# A helical minibinder against an Acidobacteriota chemoreceptor domain

The surface this binder covers is mostly helical. Leucines, isoleucines and other nonpolar side chains run along it, mixed with serines and threonines and bordered by charged residues. It belongs to a chemotaxis methyl-accepting receptor HlyB-like 4HB MCP domain-containing protein from an Acidobacteriota bacterium, and the 65-residue minibinder lays two helices across it.

Target sequence: MMIIASVETYAQKKRPTTTKRRPAATAPAVVDMRPEASQVSEQITIFTKFLYVYGKIVNGLEFAEDQAKRGQVTPEIVAQNRKSKEALVANINGLRVGIEKIVQEFKSNPRMQVQYLKLSYASEAAANAEQLASASRYDEAGQAMVTAIQRMAETMLSMRLM

Starting binder: DGLKEAWEKVEEILKEMFELIEELQESGGPISKEDKKRVKKVWEKFKKALEELRKELKKEIEEEE

In silico complex, binder last:
């Protein structure tokens, strides 16, 4: 008797699926990360554009630095080269800061912890590029910036594949 | 200008990746096996374009030596 009553209660409770009708479960099943993907995509665009400019100007920096090592340039040329290198390194720092700003936004969002961690690797690669460029290791700095782009793209792709 | 071509290719594929992400976000459903395949293909294209950018960047830097 009580077992049969339990079966009827089970069937009746199942029929009034009001628990299933509660729209609280209608919170978006997929988080819309398109604004965040756009932020990362734009940062990649900035990086790739900078790398083109970087490739075109590092040329002259290496030549001028070699000339200075041989004592074949005036003090004015030495100062000019130092200023150009400082500007180059400052631009890489600006790129890293741009990534880091997005990293902090993702860190504050509990639903984007995977993206936060992945994007942090891009920020680290940009910091490495800055250090290498400061040391006039321009080929390695360029390589680190390509790595930063790769990490940003991985972050962007993870936004739908979570 | 090899470096410029490599840069433009990276941007082209980046646009393709972003459009795919937008498409998959709008669909809203579970990611199908076919969709995972499309993502993998575009990712391989992007990695290849980055490898070419790396090569062209290195060539540009080394030609100053």
């Amino acid at each position: 008797m009580m077992i049969i009553a339990s079966v009827e209660t089970y069937a009746q409770k199942k029929r009034p699926t009001t628990t299933k009708r509660r729209p609280a479960a209608t919170a978006p099943a997929v988080v819309d990360m398109r604004p965040e993907a756009s932020q990362v995509s734009e940062q990649i665009t900035i990086f790739t554009k900078f790398l083109y400019v970087y490739g075109k100007i590092v040329n002259g920096l290496e030549f001028a630095e070699d000339q200075a090592k041989r004592g074949q340039v005036t003090p004015e040329i030495v100062a000019q080269n130092r200023k150009s290198k400082e500007a180059l390194v400052a631009n890489i720092n600006g790129l890293r800061v741009g990534i880091e700003k997005i990293v902090q936004e993702f860190k504050s969002n509990p639903r984007m912890q995977v993206q936060y961690l992945k994007l942090s690797y891009a920020s680290e690669a940009a910091a490495n590029a800055e250090q290498l460029a400061s040391a006039s290791r321009y080929d390695e700095a360029g390589q680190a910036m390509v790595t930063a782009i790769q990490r940003m793209a991985e972050t962007m792709l993870s936004m739908r594949l979570m | 200008d090899g470096l410029k071509e490599a840069w433009e290719k990276v941007e082209e594929i980046l646009k393709e990746m972003f459009e795919l992400i937008e498409e998959l976000q709008e669909s809203g459903g579970p990611i199908s096996k076919e969709d995972k395949k499309r993502v993998k293909k575009v990712w391989e294209k992007f990695k290849k374009a980055l490898e070419e950018l790396r090569k062209e960047l290195k060539k540009e830097i080394e030609e100053e030596e």

All structures and effects on binding here are computed, not measured. Each mutant is made from the best design so far and compared with it. Mutated residues are always the binder's, and the partners they contact are the target's.

## 1. Asp1→Ile/Phe18→Glu/Leu50→His

This triple mutant is predicted to bind far more weakly. In the starting design, Asp1 hydrogen-bonds to target Tyr52 and pairs with Lys56, Phe18 covers Ala37 and Ser38, and Leu50 rests on Val146, Ile149 and Gln150. Losing a salt bridge while making two hydrophobic positions polar is plausibly too much, but the mutant cannot be placed reliably and the blame cannot be divided.

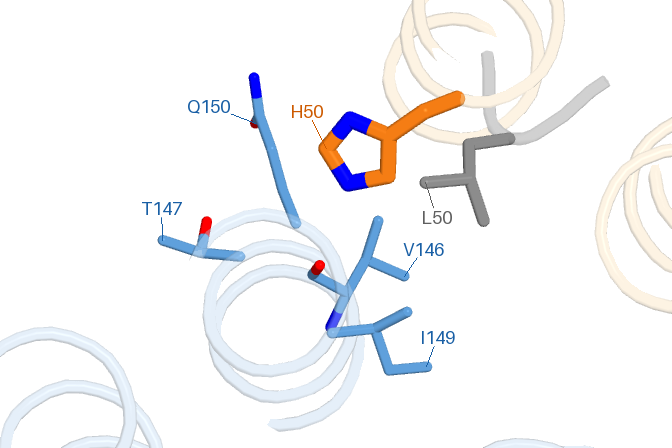
Leu50→His beside target Val146, Thr147, Ile149 and Gln150, with the old side chain gray, the new one orange and target residues blue. Only one of the repeated predictions is pictured each time, with dashes for its possible hydrogen bonds; some don't hold up in repeat predictions, and the text doesn't count them.

## 2. Glu60→Leu

Predicted affinity falls sharply. Glu60, late in the second helix, lies against target Gly55 and forms a salt bridge with Lys56. Leucine touches both and adds contact with Asn59, but cannot pair with the lysine. That charge pair probably matters more than the extra packing, though binder Asp1 also loses its hydrogen bond to Tyr52.

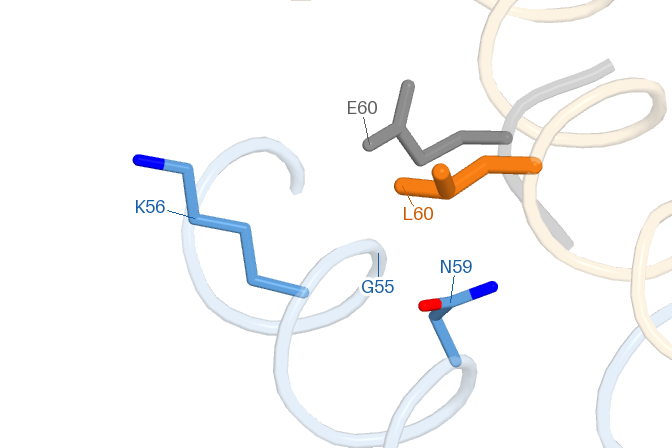
Glu60→Leu with target Gly55, Lys56 and Asn59.

## 3. Ile61→Glu

The result is a large predicted loss. Ile61 sits against target Val58, and the mutant yields no trustworthy complex. A carboxylate is presumably a poor partner for valine, especially with the target's acidic Glu62 and Asp139 nearby.

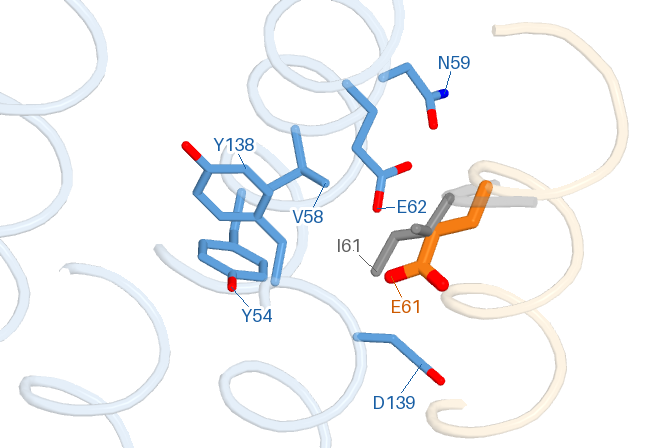
Ile61→Glu with target Tyr54, Val58, Asn59, Glu62, Tyr138 and Asp139.

## 4. Phe18→Asp/Ile31→Glu/Phe46→Leu

Together these mutations are predicted to be very harmful. Asp18 trades the ring's cover of target Ala37 and Ser38 for a hydrogen bond to Ser41. In the connecting loop, Glu31 keeps Leu161 but leaves Arg160. Leu46 only grazes Ala153, whereas phenylalanine lay against both it and Ile149. Thinner hydrophobic packing is the likely cause, with no single mutation isolated.

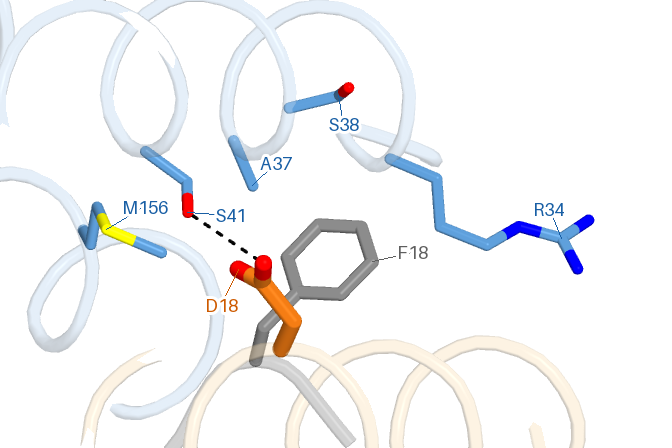
Phe18→Asp with target Arg34, Ala37, Ser38, Ser41 and Met156.

## 5. Leu53→Phe

Predicted affinity rises, and this mutant becomes the best design so far. Leu53, in the second helix, hardly reaches target Leu51, while phenylalanine settles against both Leu51 and Thr48. The larger ring seems to fill space that leucine left empty. Binder Trp7 also gains a hydrogen bond to Thr48.

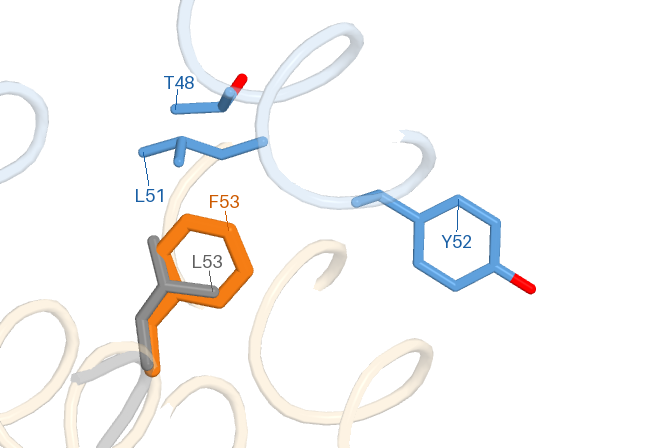
Leu53→Phe with target Thr48, Leu51 and Tyr52.

## 6. Ile21→Glu

This mutant is predicted to bind more weakly. Ile21, in the first helix, meets target Met156 and Leu157. Glutamate leaves them for Ala37 and Leu161 and finds no salt bridge, so its charge probably goes uncompensated among nonpolar neighbours.

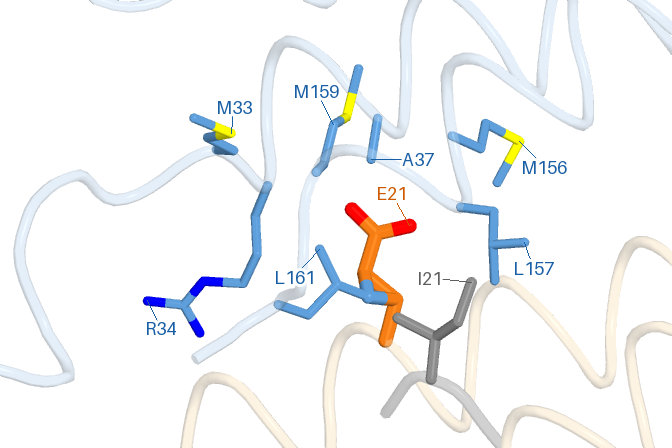
Ile21→Glu with target Met33, Arg34, Ala37, Met156, Leu157, Met159 and Leu161.

## 7. Leu50→Trp

Predicted affinity is much lower. Tryptophan keeps target Val146 and reaches Leu51, but gives up Ile149 and Gln150. The whole binder shifts, and its Leu3 and Lys4 come off Tyr52. Unlike position 53, this site appears to be filled already, with no room for an indole.

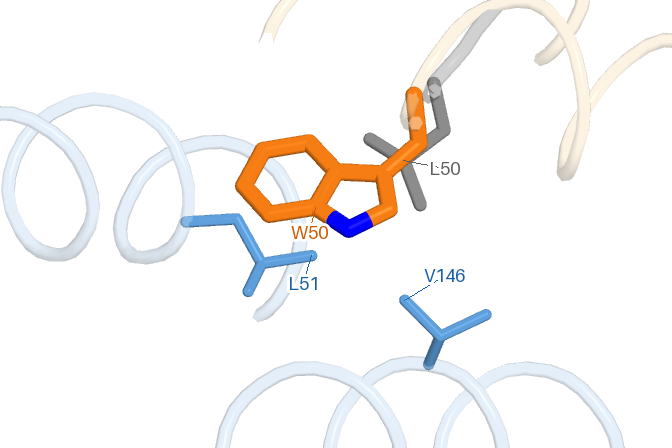
Leu50→Trp with target Leu51 and Val146, the old binder laid onto the new pose.

## 8. Glu22→Met

Predicted affinity is essentially unchanged, and Glu22 stays. Both side chains lie against target Arg34. Glutamate makes no salt bridge with it in the best design so far, which may be why its charge is dispensable.

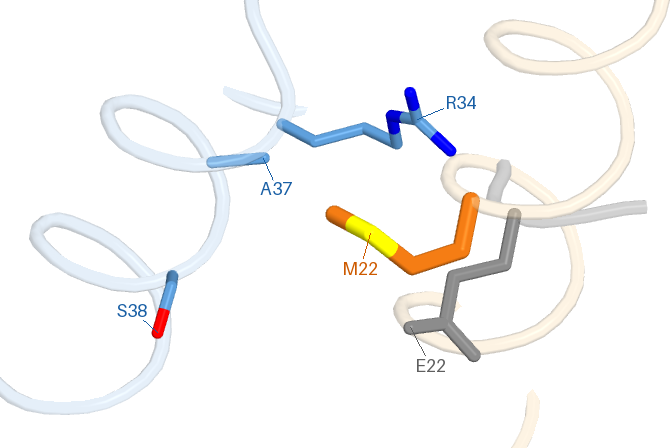
Glu22→Met with target Arg34, Ala37 and Ser38.

## 9. Lys4→Glu/Gln25→Asp/Val39→Leu

The combination gives a predicted loss. Glu4 still rests on target Tyr52, and Leu39 adds Arg160 to valine's contact with Leu161. Gln25 lay against Asp32 and Arg34; aspartate forms salt bridges with Arg34 and Arg160, but brings its charge close to Asp32. Binder Glu26 also loses its own bridge to Arg34. Repulsion and competition may outweigh the new pairs, although the other mutations could contribute.

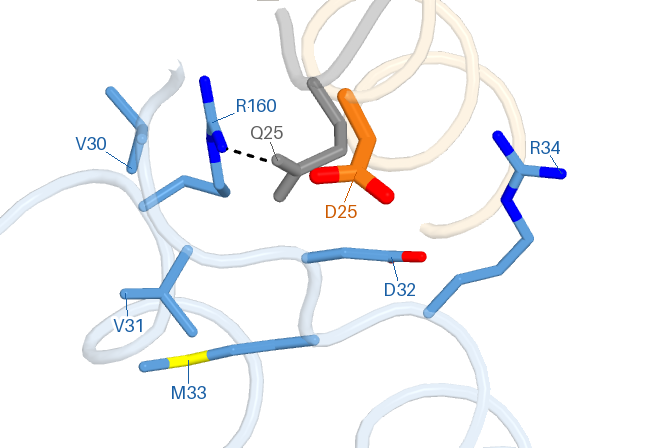
Gln25→Asp with target Val30, Val31, Asp32, Met33, Arg34 and Arg160.

## 10. Trp43→Leu

Here there is a predicted gain, and Leu43 is carried forward alongside Phe53. Tryptophan spans target Gln150, Glu154 and Leu157; leucine exchanges Gln150 for Ala153. The smaller side chain may let the helices seat better, since binder Val39 now reaches Leu157, Phe18 reaches Met156, and Glu11 hydrogen-bonds to Thr45.

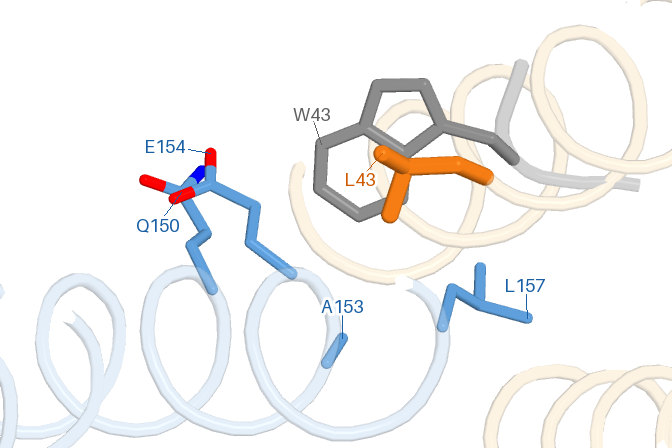
Trp43→Leu with target Gln150, Ala153, Glu154 and Leu157.

## 11. Glu11→Gln/Met17→Tyr/Glu65→Gln

Predicted affinity drops steeply. Before mutation, Glu11 hydrogen-bonds to target Thr45 and Thr48, Met17 fits against Ala153, Met156 and Leu157, and Glu65 has no lasting partner. A rigid tyrosine may crowd methionine's site, and glutamine may be a poorer acceptor for the threonines. With no dependable model of the complex, both remain guesses.

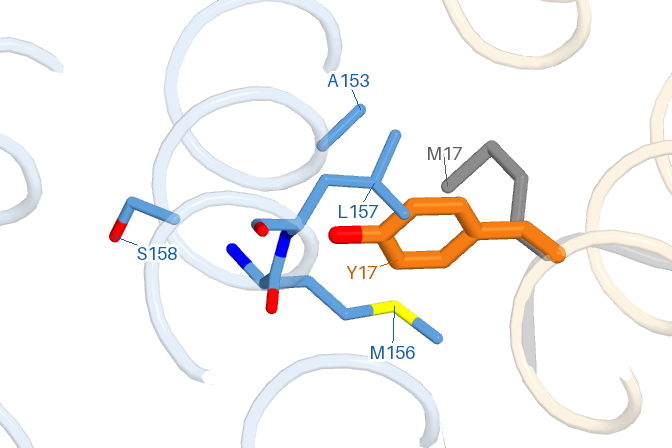
Met17→Tyr with target Ala153, Met156, Leu157 and Ser158, the mutant laid onto the earlier design's pose.

## 12. Gln25→Met

This mutation is predicted to be harmful. Gln25 at this stage hydrogen-bonds to the backbone of target Val30 and touches Asp32 and Arg34. Methionine spreads over Met33, Arg34, Met159 and Arg160 without that bond, while binder Leu14 and Phe18 lose Met156. Taken with the aspartate mutant, this suggests that a neutral, polar amide suits the target's loop.

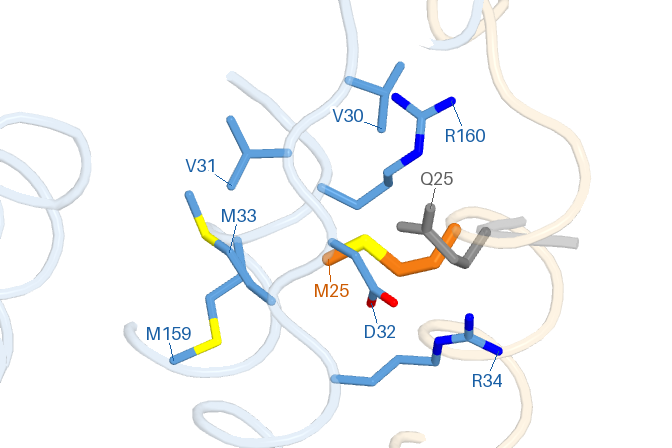
Gln25→Met with target Val30, Val31, Asp32, Met33, Arg34, Met159 and Arg160.

## 13. Leu24→Met

The swap is predicted to be harmless but no help, so Leu24 remains. Either residue leans on target Arg160 and makes a backbone hydrogen bond with it, so the interface scarcely changes.

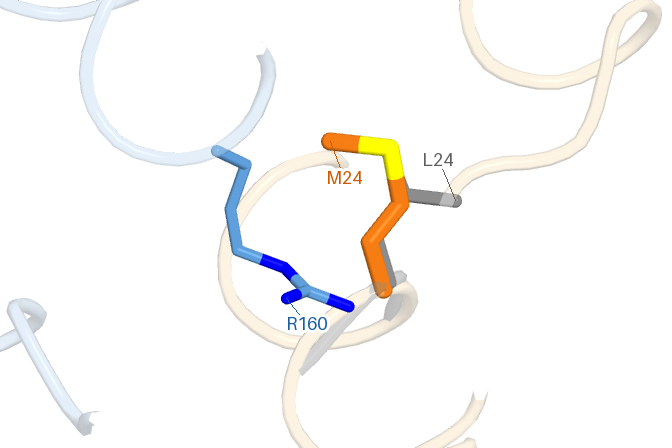
Leu24→Met with target Arg160.

## 14. Lys58→Asn

A large predicted loss follows. Lys58 forms a salt bridge with target Asp139, whereas the short, neutral asparagine makes no persistent contact. Binder Arg54 loses its bridge to Asp139 as well, so the lysine probably steadies this whole end of the second helix.

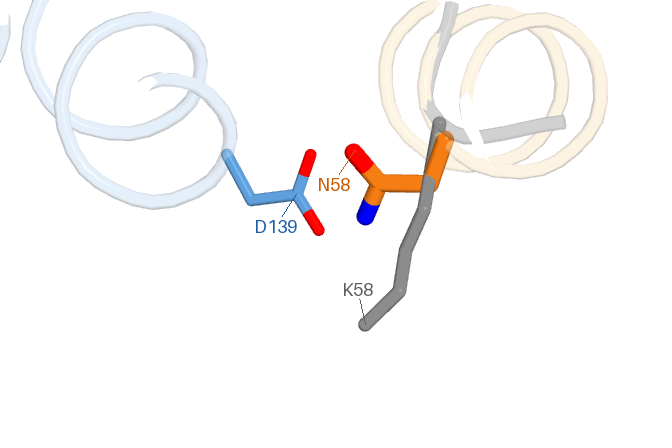
Lys58→Asn with target Asp139.

## 15. Glu11→Thr

Predicted affinity is lower. Glutamate's hydrogen bonds to target Thr45 and Thr48 disappear, and nothing replaces them. Threonine is probably too short, but length may not be everything, since the mutant carrying glutamine here also had a predicted loss.

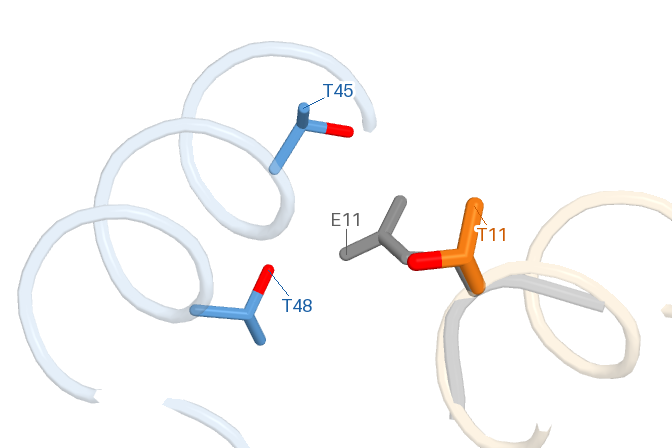
Glu11→Thr with target Thr45 and Thr48.

## 16. Trp7→Met/Leu14→Asn/Val39→Leu

This mutant is predicted to bind more tightly, and all three mutations are kept. Met7 preserves tryptophan's packing on target Thr48, Lys49 and Tyr52, without the hydrogen bond to Thr48. Leu14 touched Ile44 and Met156; asparagine keeps Ile44 and hydrogen-bonds to Thr45 and to the side chain and backbone of Ser41. Leu39 holds Leu161 and trades Leu157 for Arg160. Binder Asp1 also regains its bonds to Tyr52 and Lys56.

Matching an amide to the target's hydroxyls is an attractive explanation, but no mutant tests it alone. Leu39 also appeared in mutant 9, so its own contribution is unclear.

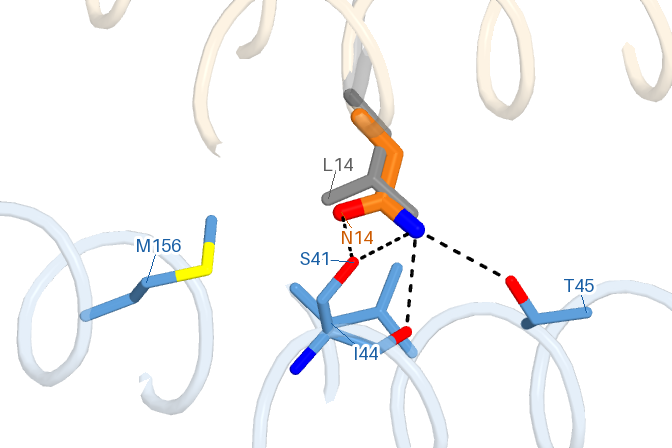
Leu14→Asn with target Ser41, Ile44, Thr45 and Met156.

## The best design and what the target wants

The best design overall carries Trp7→Met/Leu14→Asn/Val39→Leu/Trp43→Leu/Leu53→Phe. Its interface is modelled with confidence, and its predicted affinity is far higher than the starting binder's.

Final binder: DGLKEAMEKVEEINKEMFELIEELQESGGPISKEDKKRLKKVLEKFKKALEEFRKELKKEIEEEE

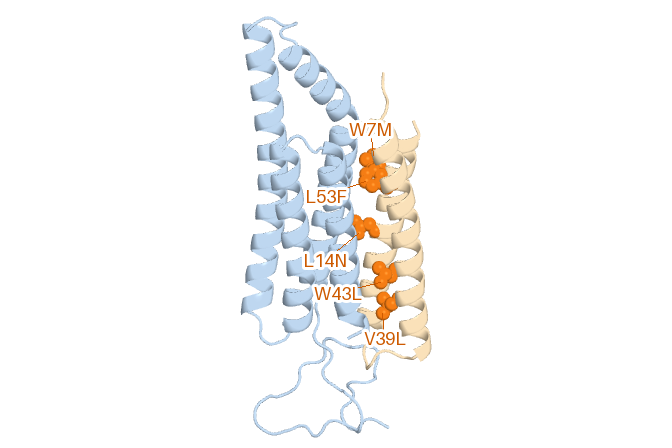
The whole final complex, target pale blue and binder pale orange, with side chains that differ from the start as orange spheres.

The predictions favor a hydrophobic core with each side chain sized to its site. That means binder Phe53 against target Thr48 and Leu51, Leu50 against Val146 and Ile149, Leu43 and Ile21 around Leu157, and Ile61 against Val58. Binder Met17, Phe18 and Phe46 also look worth keeping, though they were changed only in combinations.

Around that core, the predictions favor polar side chains with specific partners: binder Lys58 for target Asp139, Glu60 for Lys56, Glu11 for Thr45 and Thr48, Gln25 beside the Val30–Met33 loop, and possibly Asn14 for Ser41 and Thr45. Binder positions 22 and 24 tolerate methionine. The things to avoid are tryptophan at 43 or 50, glutamate at the hydrophobic positions 21 and 61, and giving up the salt bridges at 58 and 60.